Designing a minibinder against a Bacteroidales sigma-70 factor

The target is an RNA polymerase sigma-70 factor from Bacteroidales, or possibly one domain of it. Sigma factors direct bacterial RNA polymerase to promoters. The site is a mostly helical surface that mixes hydrophobic and charged side chains.

The target sequence is: MKELRIKRNDPQLSEIQRGGLKAFEMLFRQYYAVLCAYGHKYVDFHDAEEIVQDSLLWIWENRENLIIESSLSSYLFKMVHHKALNKLAHIDAIKRADTRFYEEMQEMIQDMDFYQIKELTKRIEEAVAALPESYRQAFVMHRFRDMSYKEIAETLEVSPKTVDYRIQQALKQLRIDLKDYLPLLLPLLFP

The 65-residue starting binder is: MKVVIIRFESDDEGRVREVDSREVSREEARRILEELRREFVGDFRVKVVENDEGDVVIFPFLRRR

Here is the predicted structure of the unmutated complex.
């Protein structure tokens, strides 16, 4: 057995390892929504929910043997990311631009704790909700529902140029509203 | 011994929020789950977590088709 260094303890993980079900409840509440949103960047929402459910339950099931040298939040996001990529394996869905996005998200997650991720998610949701409705519709359809400009144009019964304008206006507003988080949000705000 | 039910819902845009969190008796938990199973059309999953002390958390997951 090696005891050369004391692993950094996450008090929540430590309580979960002792069978503290209340701590696991809190973990689930804290991460379920944000991990689902994260997974949904790669897979449809149904698959994202299943991956997140399985990932969080895996922490409980393996709690006694689990050793985490990074933050618990970083571990959870890496797990969801890897499971989402495995789901995509049959599609060969990682393009070069998507590869850069993954690398930036991994770096950001590695440096963030739960409160930072929760705060970031809340700020993004608030900023998107504050957009004028036409800009919000186009942005959400494109960035969160993976619709092409052509598909959005057909759905909203406008020209693709109008869709492009609305998305660019949404991005412009979001860059202003989220400026304090800009280095962390480059893939979202500068696609 | 405690039994807690925690339920989440999602909207059409994939946003998730907690909508119910209650400590209930074992009998009430069973009744609630039976009612949800009977009334729901679509994917219905239940995850049950229990510790050595007999405390239980139940996560009913309902996804509209």
């Amino acid at each position: 057995m090696k005891e050369l260094r004391i692993k950094r303890n996450d008090p929540q993980l430590s309580e979960i390892q002792r069978g503290g079900l209340k701590a696991f409840e809190m973990l689930f509440r804290q991460y379920y929504a944000v991990l689902c949103a994260y997974g949904h960047k790669y897979v449809d929402f149904h698959d994202a929910e299943e991956i997140v459910q399985d990932s969080l339950l895996w922490i409980w099931e393996n709690r006694e043997n689990l050793i985490i040298e990074s933050s618990l939040s970083s571990y959870l996001f890496k797990m969801v990311h890897h499971k989402a990529l495995n789901k995509l394996a049959h599609i060969d869905a990682i393009k070069r631009a998507d590869t850069r996005f993954y690398e930036e998200m991994q770096e950001m997650i590695q440096d963030m704790d739960f409160y930072q991720i929760k705060e970031l998610t809340k700020r993004i949701e608030e900023a998107v909700a504050a957009l004028p409705e036409s800009y919000r519709q186009a942005f959400v359809m494109h960035r969160f529902r993976d619709m092409s400009y052509k598909e959005i144009a057909e759905t909203l019964e406008v020209s693709p140029k109008t869709v492009d304008y609305r998305i660019q206006q949404a991005l412009k507003q979001l860059r202003i509203d989220l400026k304090d988080y800009l280095p962390l949000l480059l893939p979202l705000l500068f696609p | 011994m405690k039994v807690v039910i925690i339920r989440f819902e999602s909207d059409d845009e994939g946003r998730v929020r907690e909508v119910d969190s209650r400590e209930v008796s074992r009998e009430e938990a069973r009744r609630i789950l039976e009612e949800l199973r009977r009334e729901f059309v679509g994917d219905f999953r239940v995850k049950v977590v229990e510790n050595d002390e007999g405390d239980v958390v139940i996560f009913p997951f309902l996804r509209r088709r």

The binder meets the target mainly through four strands. Each step mutates the best design so far, the parent, and is compared with it. All structures are computed, and every effect on binding comes from a calculation on the interface rather than an experiment.

What does p.Phe44Val + p.Ile58Leu do to the starting binder? It ranks far lower, and the model finds no reliable pose. Neither original residue, in the third and fourth strands, touches the target steadily, so contacts do not explain this. They may support the binder's own fold.

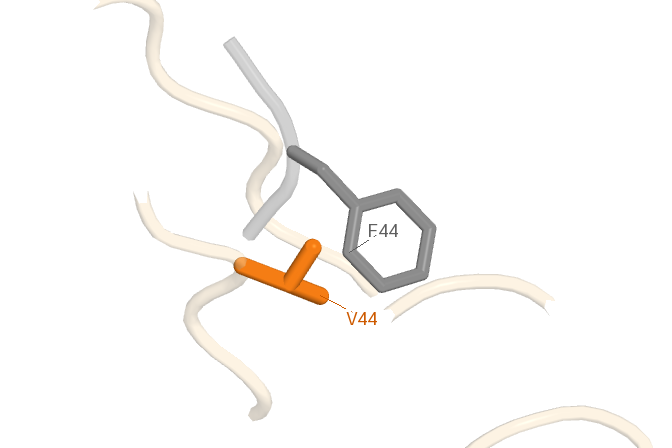
Close-up of p.Phe44Val, with the old side chain gray and the new one orange; target residues, blue in other close-ups, are too distant to be drawn. The close-ups each come from a single predicted structure, whose polar contacts are dashed; the text counts only contacts that most of the models share.

How does p.Val16Leu + p.Ser21Ile fare in the second strand? The variant is less likely to bind, by the model, and its placement is uncertain. In the parent, Val16 nestles among the target's Tyr32, Ala33, Cys36 and Phe45, while Ser21 hydrogen-bonds to target Arg29. Leucine may fit that patch poorly, and isoleucine cannot form serine's side-chain bond.

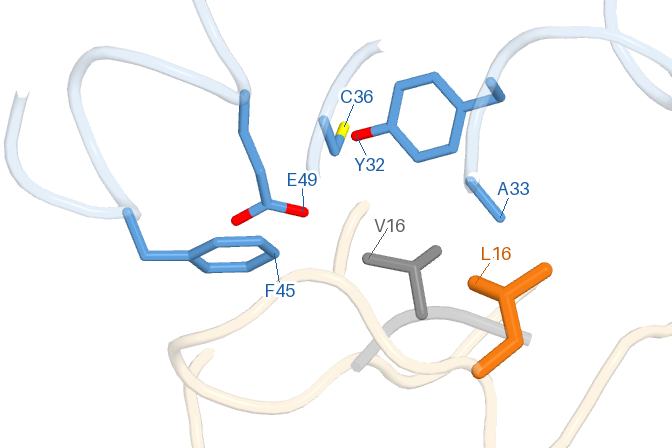
The p.Val16Leu variant laid onto the parent's pose, with target Tyr32, Ala33, Cys36 and Phe45.

What about p.Val16Trp + p.Asn51Tyr + p.Val57Trp? Together they are predicted to diminish binding sharply, leaving no dependable pose. Besides Val16's hydrophobic contacts, the parent has Asn51 hydrogen-bonded to the target's Gly19 backbone and resting on its Trp60, and Val57 against target Leu21 and Glu25. Any of the bulky rings could crowd the interface.

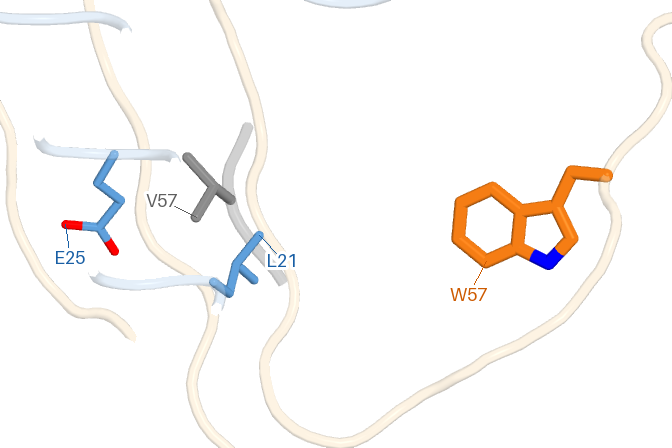
The p.Val57Trp variant laid onto the parent's pose, with target Leu21 and Glu25.

Where does p.Lys2Arg + p.Glu50Arg + p.Val57Ala land? It ranks higher and becomes the parent. Lys2, in a loop, had no steady contact, whereas Arg2 forms a salt bridge with target Glu25 and lies against target Lys22 despite their like charges. Ala57 keeps valine's contacts with target Leu21 and Glu25, and binder position 50 remains peripheral. Binder Ser21 loses its hydrogen bond. The salt bridge is a plausible source of the gain, though no mutation is isolated.

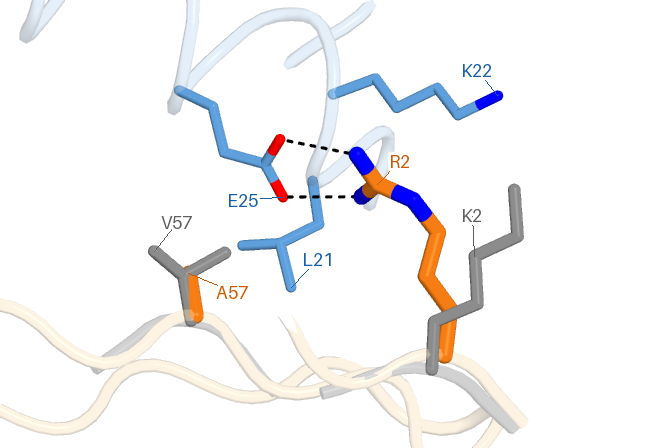
Close-up of p.Val57Ala and p.Lys2Arg, with target Leu21, Lys22 and Glu25.

What follows from p.Lys47Arg + p.Arg50Glu in the third strand? The pair is predicted to stabilize the complex and is carried forward. Lys47 simply leaned on target Leu57. Arg47 keeps that contact and adds a hydrogen bond to target Gln53 and a salt bridge to target Asp54, which suits arginine's broad, charged tip. This probably matters more than the restored binder Glu50, which only grazes the target. Binder Ser10 also trades contact with target Phe45 for a hydrogen bond to target Glu49.

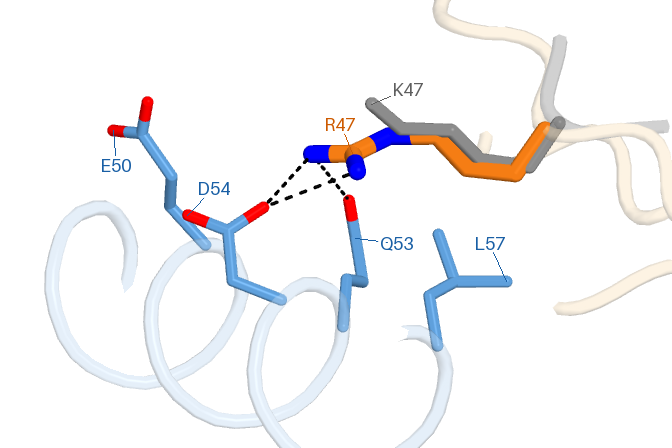
Close-up of p.Lys47Arg, with target Gln53, Asp54 and Leu57.

How does the fourth strand respond to p.Val56Asp + p.Phe59Asn? The design is much less likely to bind, by the model, and cannot be placed with confidence. Val56 only brushed target Leu21, but Phe59 lay against the target's Phe24 and Phe28. A small polar asparagine would cover those rings poorly, and aspartate may unsettle the strand.

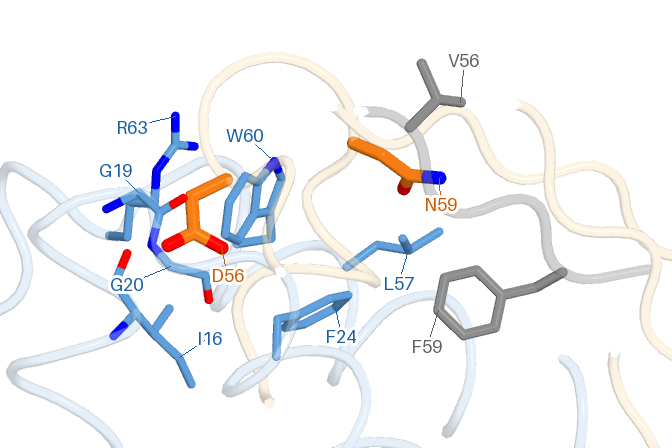
The p.Phe59Asn + p.Val56Asp variant laid onto the parent's pose, with target residues including Phe24, Leu57 and Trp60.

What is the effect of p.Phe8Tyr alone? The ranking is about unchanged, so the parent stays. This first-strand ring meets the target's Phe28 and Tyr32 in either form, and the added hydroxyl seems neither to help nor to obstruct.

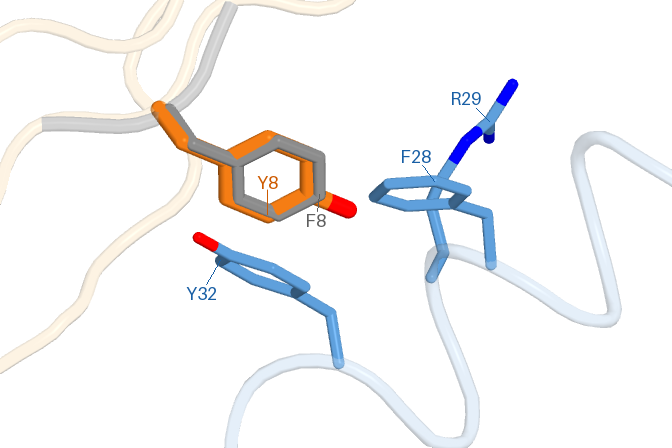
Close-up of p.Phe8Tyr, with target Phe28, Arg29 and Tyr32.

And p.Glu50Leu + p.Arg63Trp? This combination is predicted to diminish binding. Binder Arg63 rested on target His46. Trp63 also reaches target Gln53 and Glu49, hydrogen-bonding to the latter, while binder Ser10 gives up its own bond to Glu49 and returns to target Phe45. Leu50 stays marginal. The contacts do not clearly explain the decline, a reminder that touching more need not rank higher.

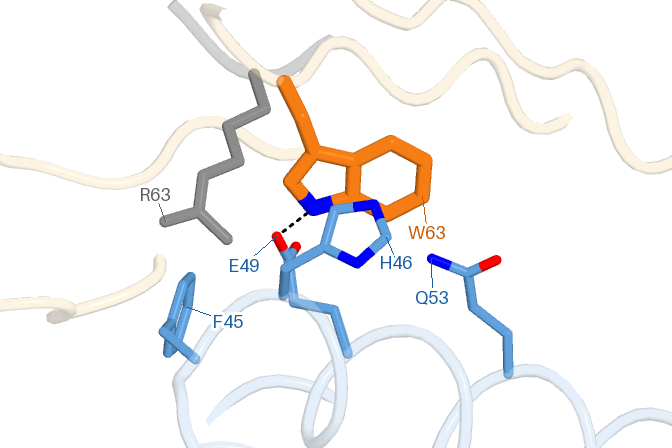
Close-up of p.Arg63Trp, with target Phe45, His46, Glu49 and Gln53.

What happens with p.Gly14Ser + p.Phe61Lys? It is predicted to destabilize the complex greatly, and no convincing pose emerges. The parent's Phe61 sits against target Phe28, Tyr32 and Gln53, where a flexible, charged lysine would be a poor substitute for a ring. Gly14 only skims target Phe45, but its backbone freedom could matter too.

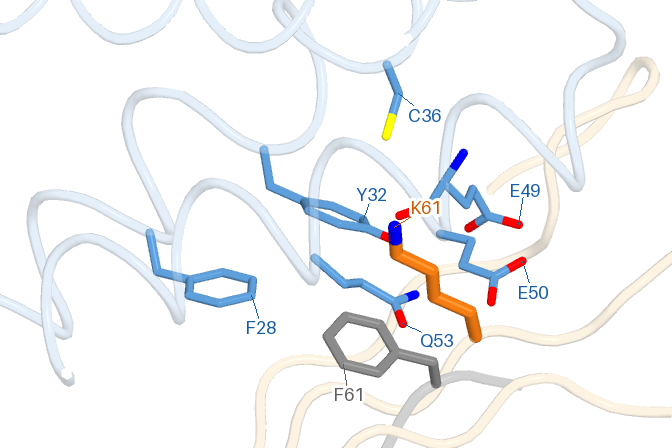
The p.Phe61Lys variant laid onto the parent's pose, with target residues including Phe28, Tyr32 and Gln53.

How does p.Ile6Val + p.Arg47Met + p.Ala57Leu compare? It ranks lower. Val6 keeps isoleucine's contacts with target Glu25 and Arg29. Met47 lies against target Phe28, Gln53 and Leu57 but lacks arginine's hydrogen bond and salt bridge. Leu57 of the binder newly reaches target Phe24, while binder Phe59 loses that contact, and several other contacts shift. The missing polar bonds or crowding by leucine could account for the drop.

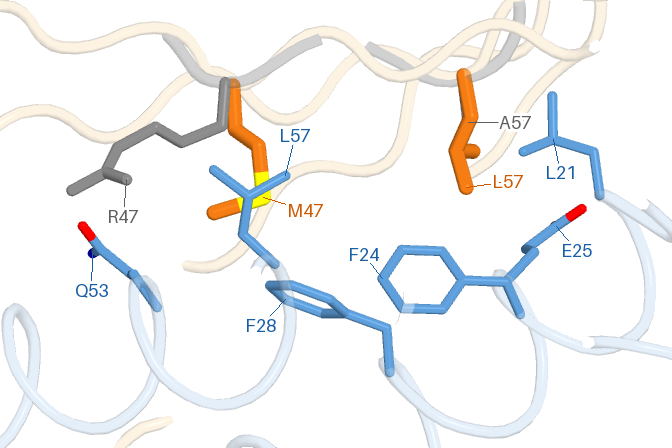
Close-up of p.Arg47Met and p.Ala57Leu, the parent laid onto the new pose, with target residues including Phe24, Gln53 and Leu57.

What comes of p.Asp43Asn + p.Arg47Glu + p.Asp55Pro? The variant falls far down the ranking and has no trustworthy pose. Asp43 and Asp55 made only glancing contact with target His46 and Leu21, respectively. Glu47 would put a negative charge where arginine paired with target Asp54, so repulsion is a likely factor, although proline could also distort the fourth strand.

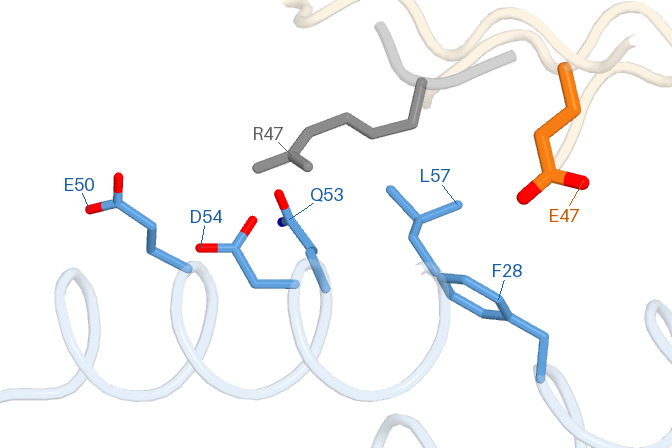
The p.Arg47Glu variant laid onto the parent's pose, with target residues including Glu50, Gln53 and Asp54.

What does the single mutation p.Phe61Tyr bring? It is predicted to diminish binding. Tyr61 hydrogen-bonds to the target's His46 backbone and lies against target Glu49 and Gln53, but it leaves target Phe28 and Tyr32. Binder Ser10 again swaps target Glu49 for Phe45. The new hydrogen bond apparently does not make up for the lost aromatic packing.

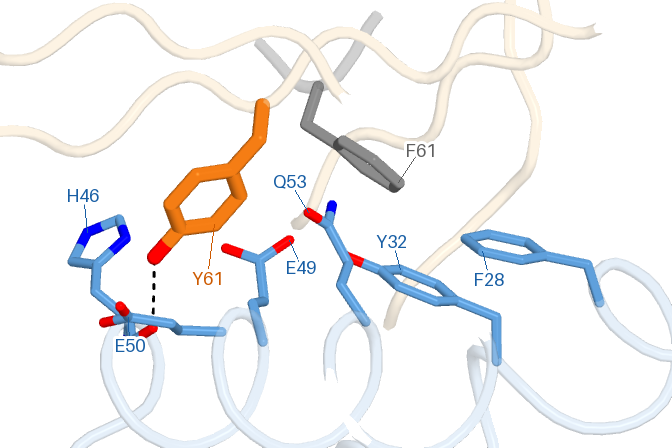
Close-up of p.Phe61Tyr, with target residues including Phe28, Tyr32, His46 and Glu49.

Where does p.Val49Trp + p.Phe61Leu + p.Arg63Gln leave the design? By the model it is far less likely to bind, with its position unresolved. Val49 fitted among the target's Leu21, Phe24 and Trp60, where tryptophan may be too large. Leu61 also removes the ring that met target Phe28 and Tyr32, and Gln63 replaces the arginine beside target His46. Their effects cannot be separated.

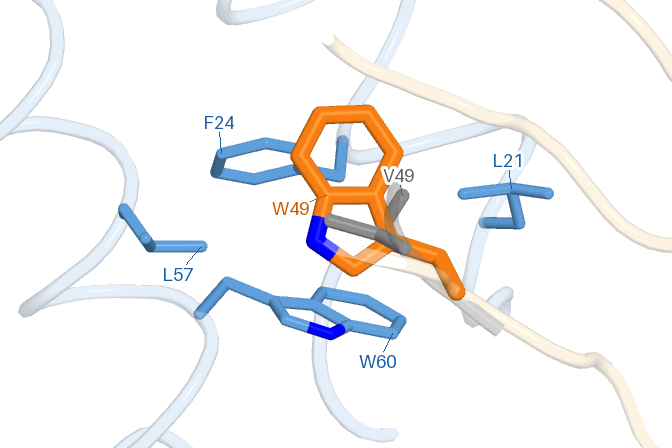
Close-up of p.Val49Trp, with target Leu21, Phe24, Leu57 and Trp60.

How does p.Ser21Tyr change things? It is predicted to boost binding and becomes the parent. Ser21 by now hardly reached target Arg29. Tyr21 lays its ring against target Glu25 and Arg29 and hydrogen-bonds to Glu25, so a long side chain with a polar tip seems to suit this charged stretch. Elsewhere, binder Ile6 loses target Arg29, Val16 regains target Cys36, and Ser10 moves from target Glu49 to Phe45.

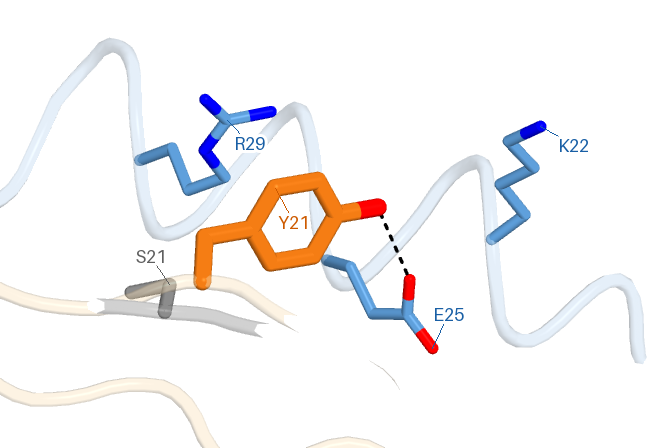
Close-up of p.Ser21Tyr, the previous parent laid onto the new pose, with target Lys22, Glu25 and Arg29.

What does the model make of p.Ile6Lys + p.Gly14Met? It predicts a strongly destabilized complex and offers no firm pose. Ile6 rested on target Glu25, and Gly14 was just within reach of target Phe45. Lysine might pair with glutamate but favors strands less than isoleucine, and methionine may not fit where glycine did. The contacts do not settle the cause.

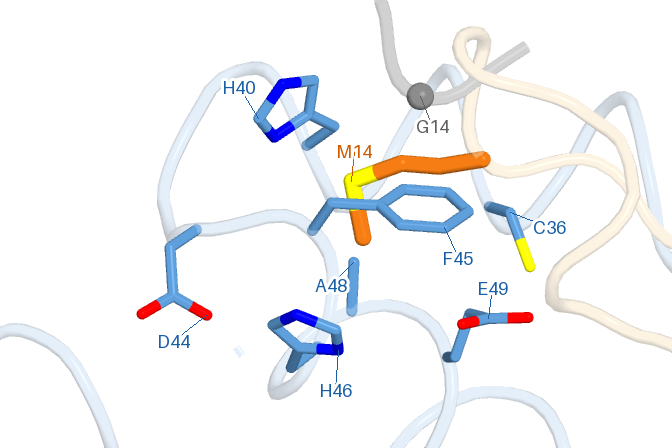
The p.Gly14Met variant laid onto the parent's pose, with target residues including Cys36, Phe45 and His46.

How about p.Arg2Tyr + p.Glu50Met? This design ranks much lower. Tyr2 touches target Leu21 and Lys22 and hydrogen-bonds to target Glu25, but arginine's salt bridge is gone, as is binder Ala57's contact with Glu25. Met50, like the glutamate before it, only brushes target Trp60. Losing the charge pair may outweigh relief from the like charge of Lys22, though Met50 could contribute.

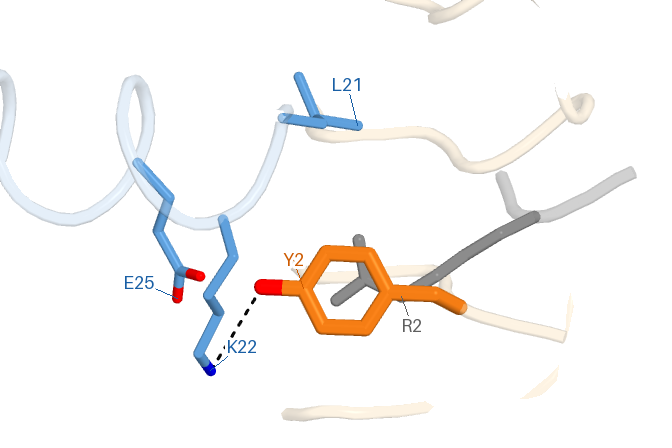
Close-up of p.Arg2Tyr, with target Leu21, Lys22 and Glu25.

What does p.Glu18Leu do by itself? It is predicted to diminish binding severely, and the pose becomes uncertain. Glu18, in the second strand, lay along target Arg29 and formed a salt bridge with it. Leucine offers a similar length but no charge, which suggests that this pairing helps anchor the binder.

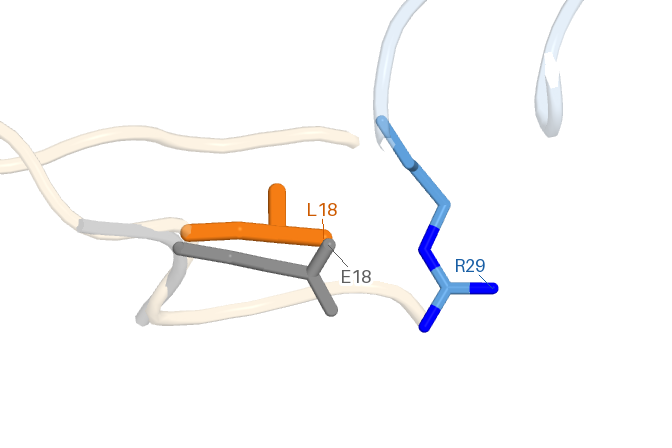
The p.Glu18Leu variant laid onto the parent's pose, with target Arg29.

What results from p.Asn51Asp + p.Phe61Pro? The variant ranks far lower, without a credible pose. Asn51 hydrogen-bonded to the target's Gly19 backbone and touched its Trp60, and aspartate lacks asparagine's hydrogen-bond donor. Pro61 removes the ring that met target Phe28, Tyr32 and Gln53, and may break the strand as well.

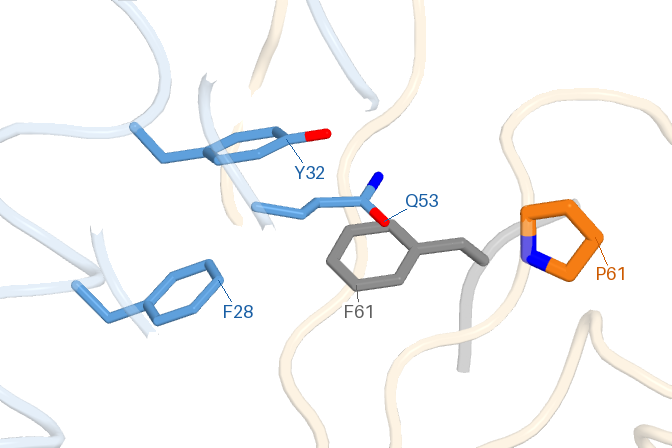
The p.Phe61Pro variant laid onto the parent's pose, with target Phe28, Tyr32 and Gln53.

The best design overall carries p.Lys2Arg + p.Ser21Tyr + p.Lys47Arg + p.Val57Ala. It ranks far higher than the start, and its predicted interface is confident.

Its sequence is: MRVVIIRFESDDEGRVREVDYREVSREEARRILEELRREFVGDFRVRVVENDEGDVAIFPFLRRR

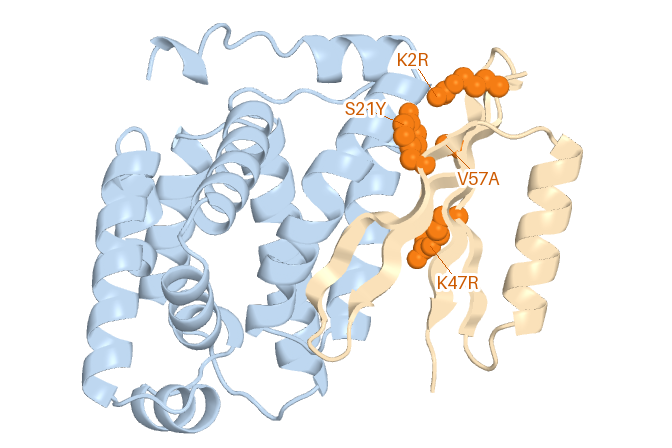
The whole final complex, with the target pale blue, the binder pale orange and side chains that differ from the start as orange spheres.

So what does this target want? The predictions favor a hydrophobic center, with binder Phe8, Phe59 and Phe61 covering the target's Phe24, Phe28 and Tyr32. Tyrosine is tolerated at position 8 but disfavored at 61. Compact binder side chains complete this surface: Val16 by target Cys36 and Phe45, Val49 by target Trp60, and Ala57 by target Leu21.

Around that center, the predictions favor matched polar partners. Binder Glu18 pairs with target Arg29, Arg2 with target Glu25, and Arg47 with target Asp54 and Gln53. Binder Tyr21 spans target Glu25 and Arg29, while Asn51 holds the target's Gly19 backbone. The evidence is most direct for binder positions 18, 21 and 61, where single mutations changed the ranking.

The predictions argue against removing those salt bridges, enlarging the compact residues, replacing the central rings with polar side chains or putting proline in the strands, though most such mutations came in combination. Binder Gly14, Phe44 and Ile58 also deserve caution: they make little or no target contact, yet every variant that changes them ranks far lower.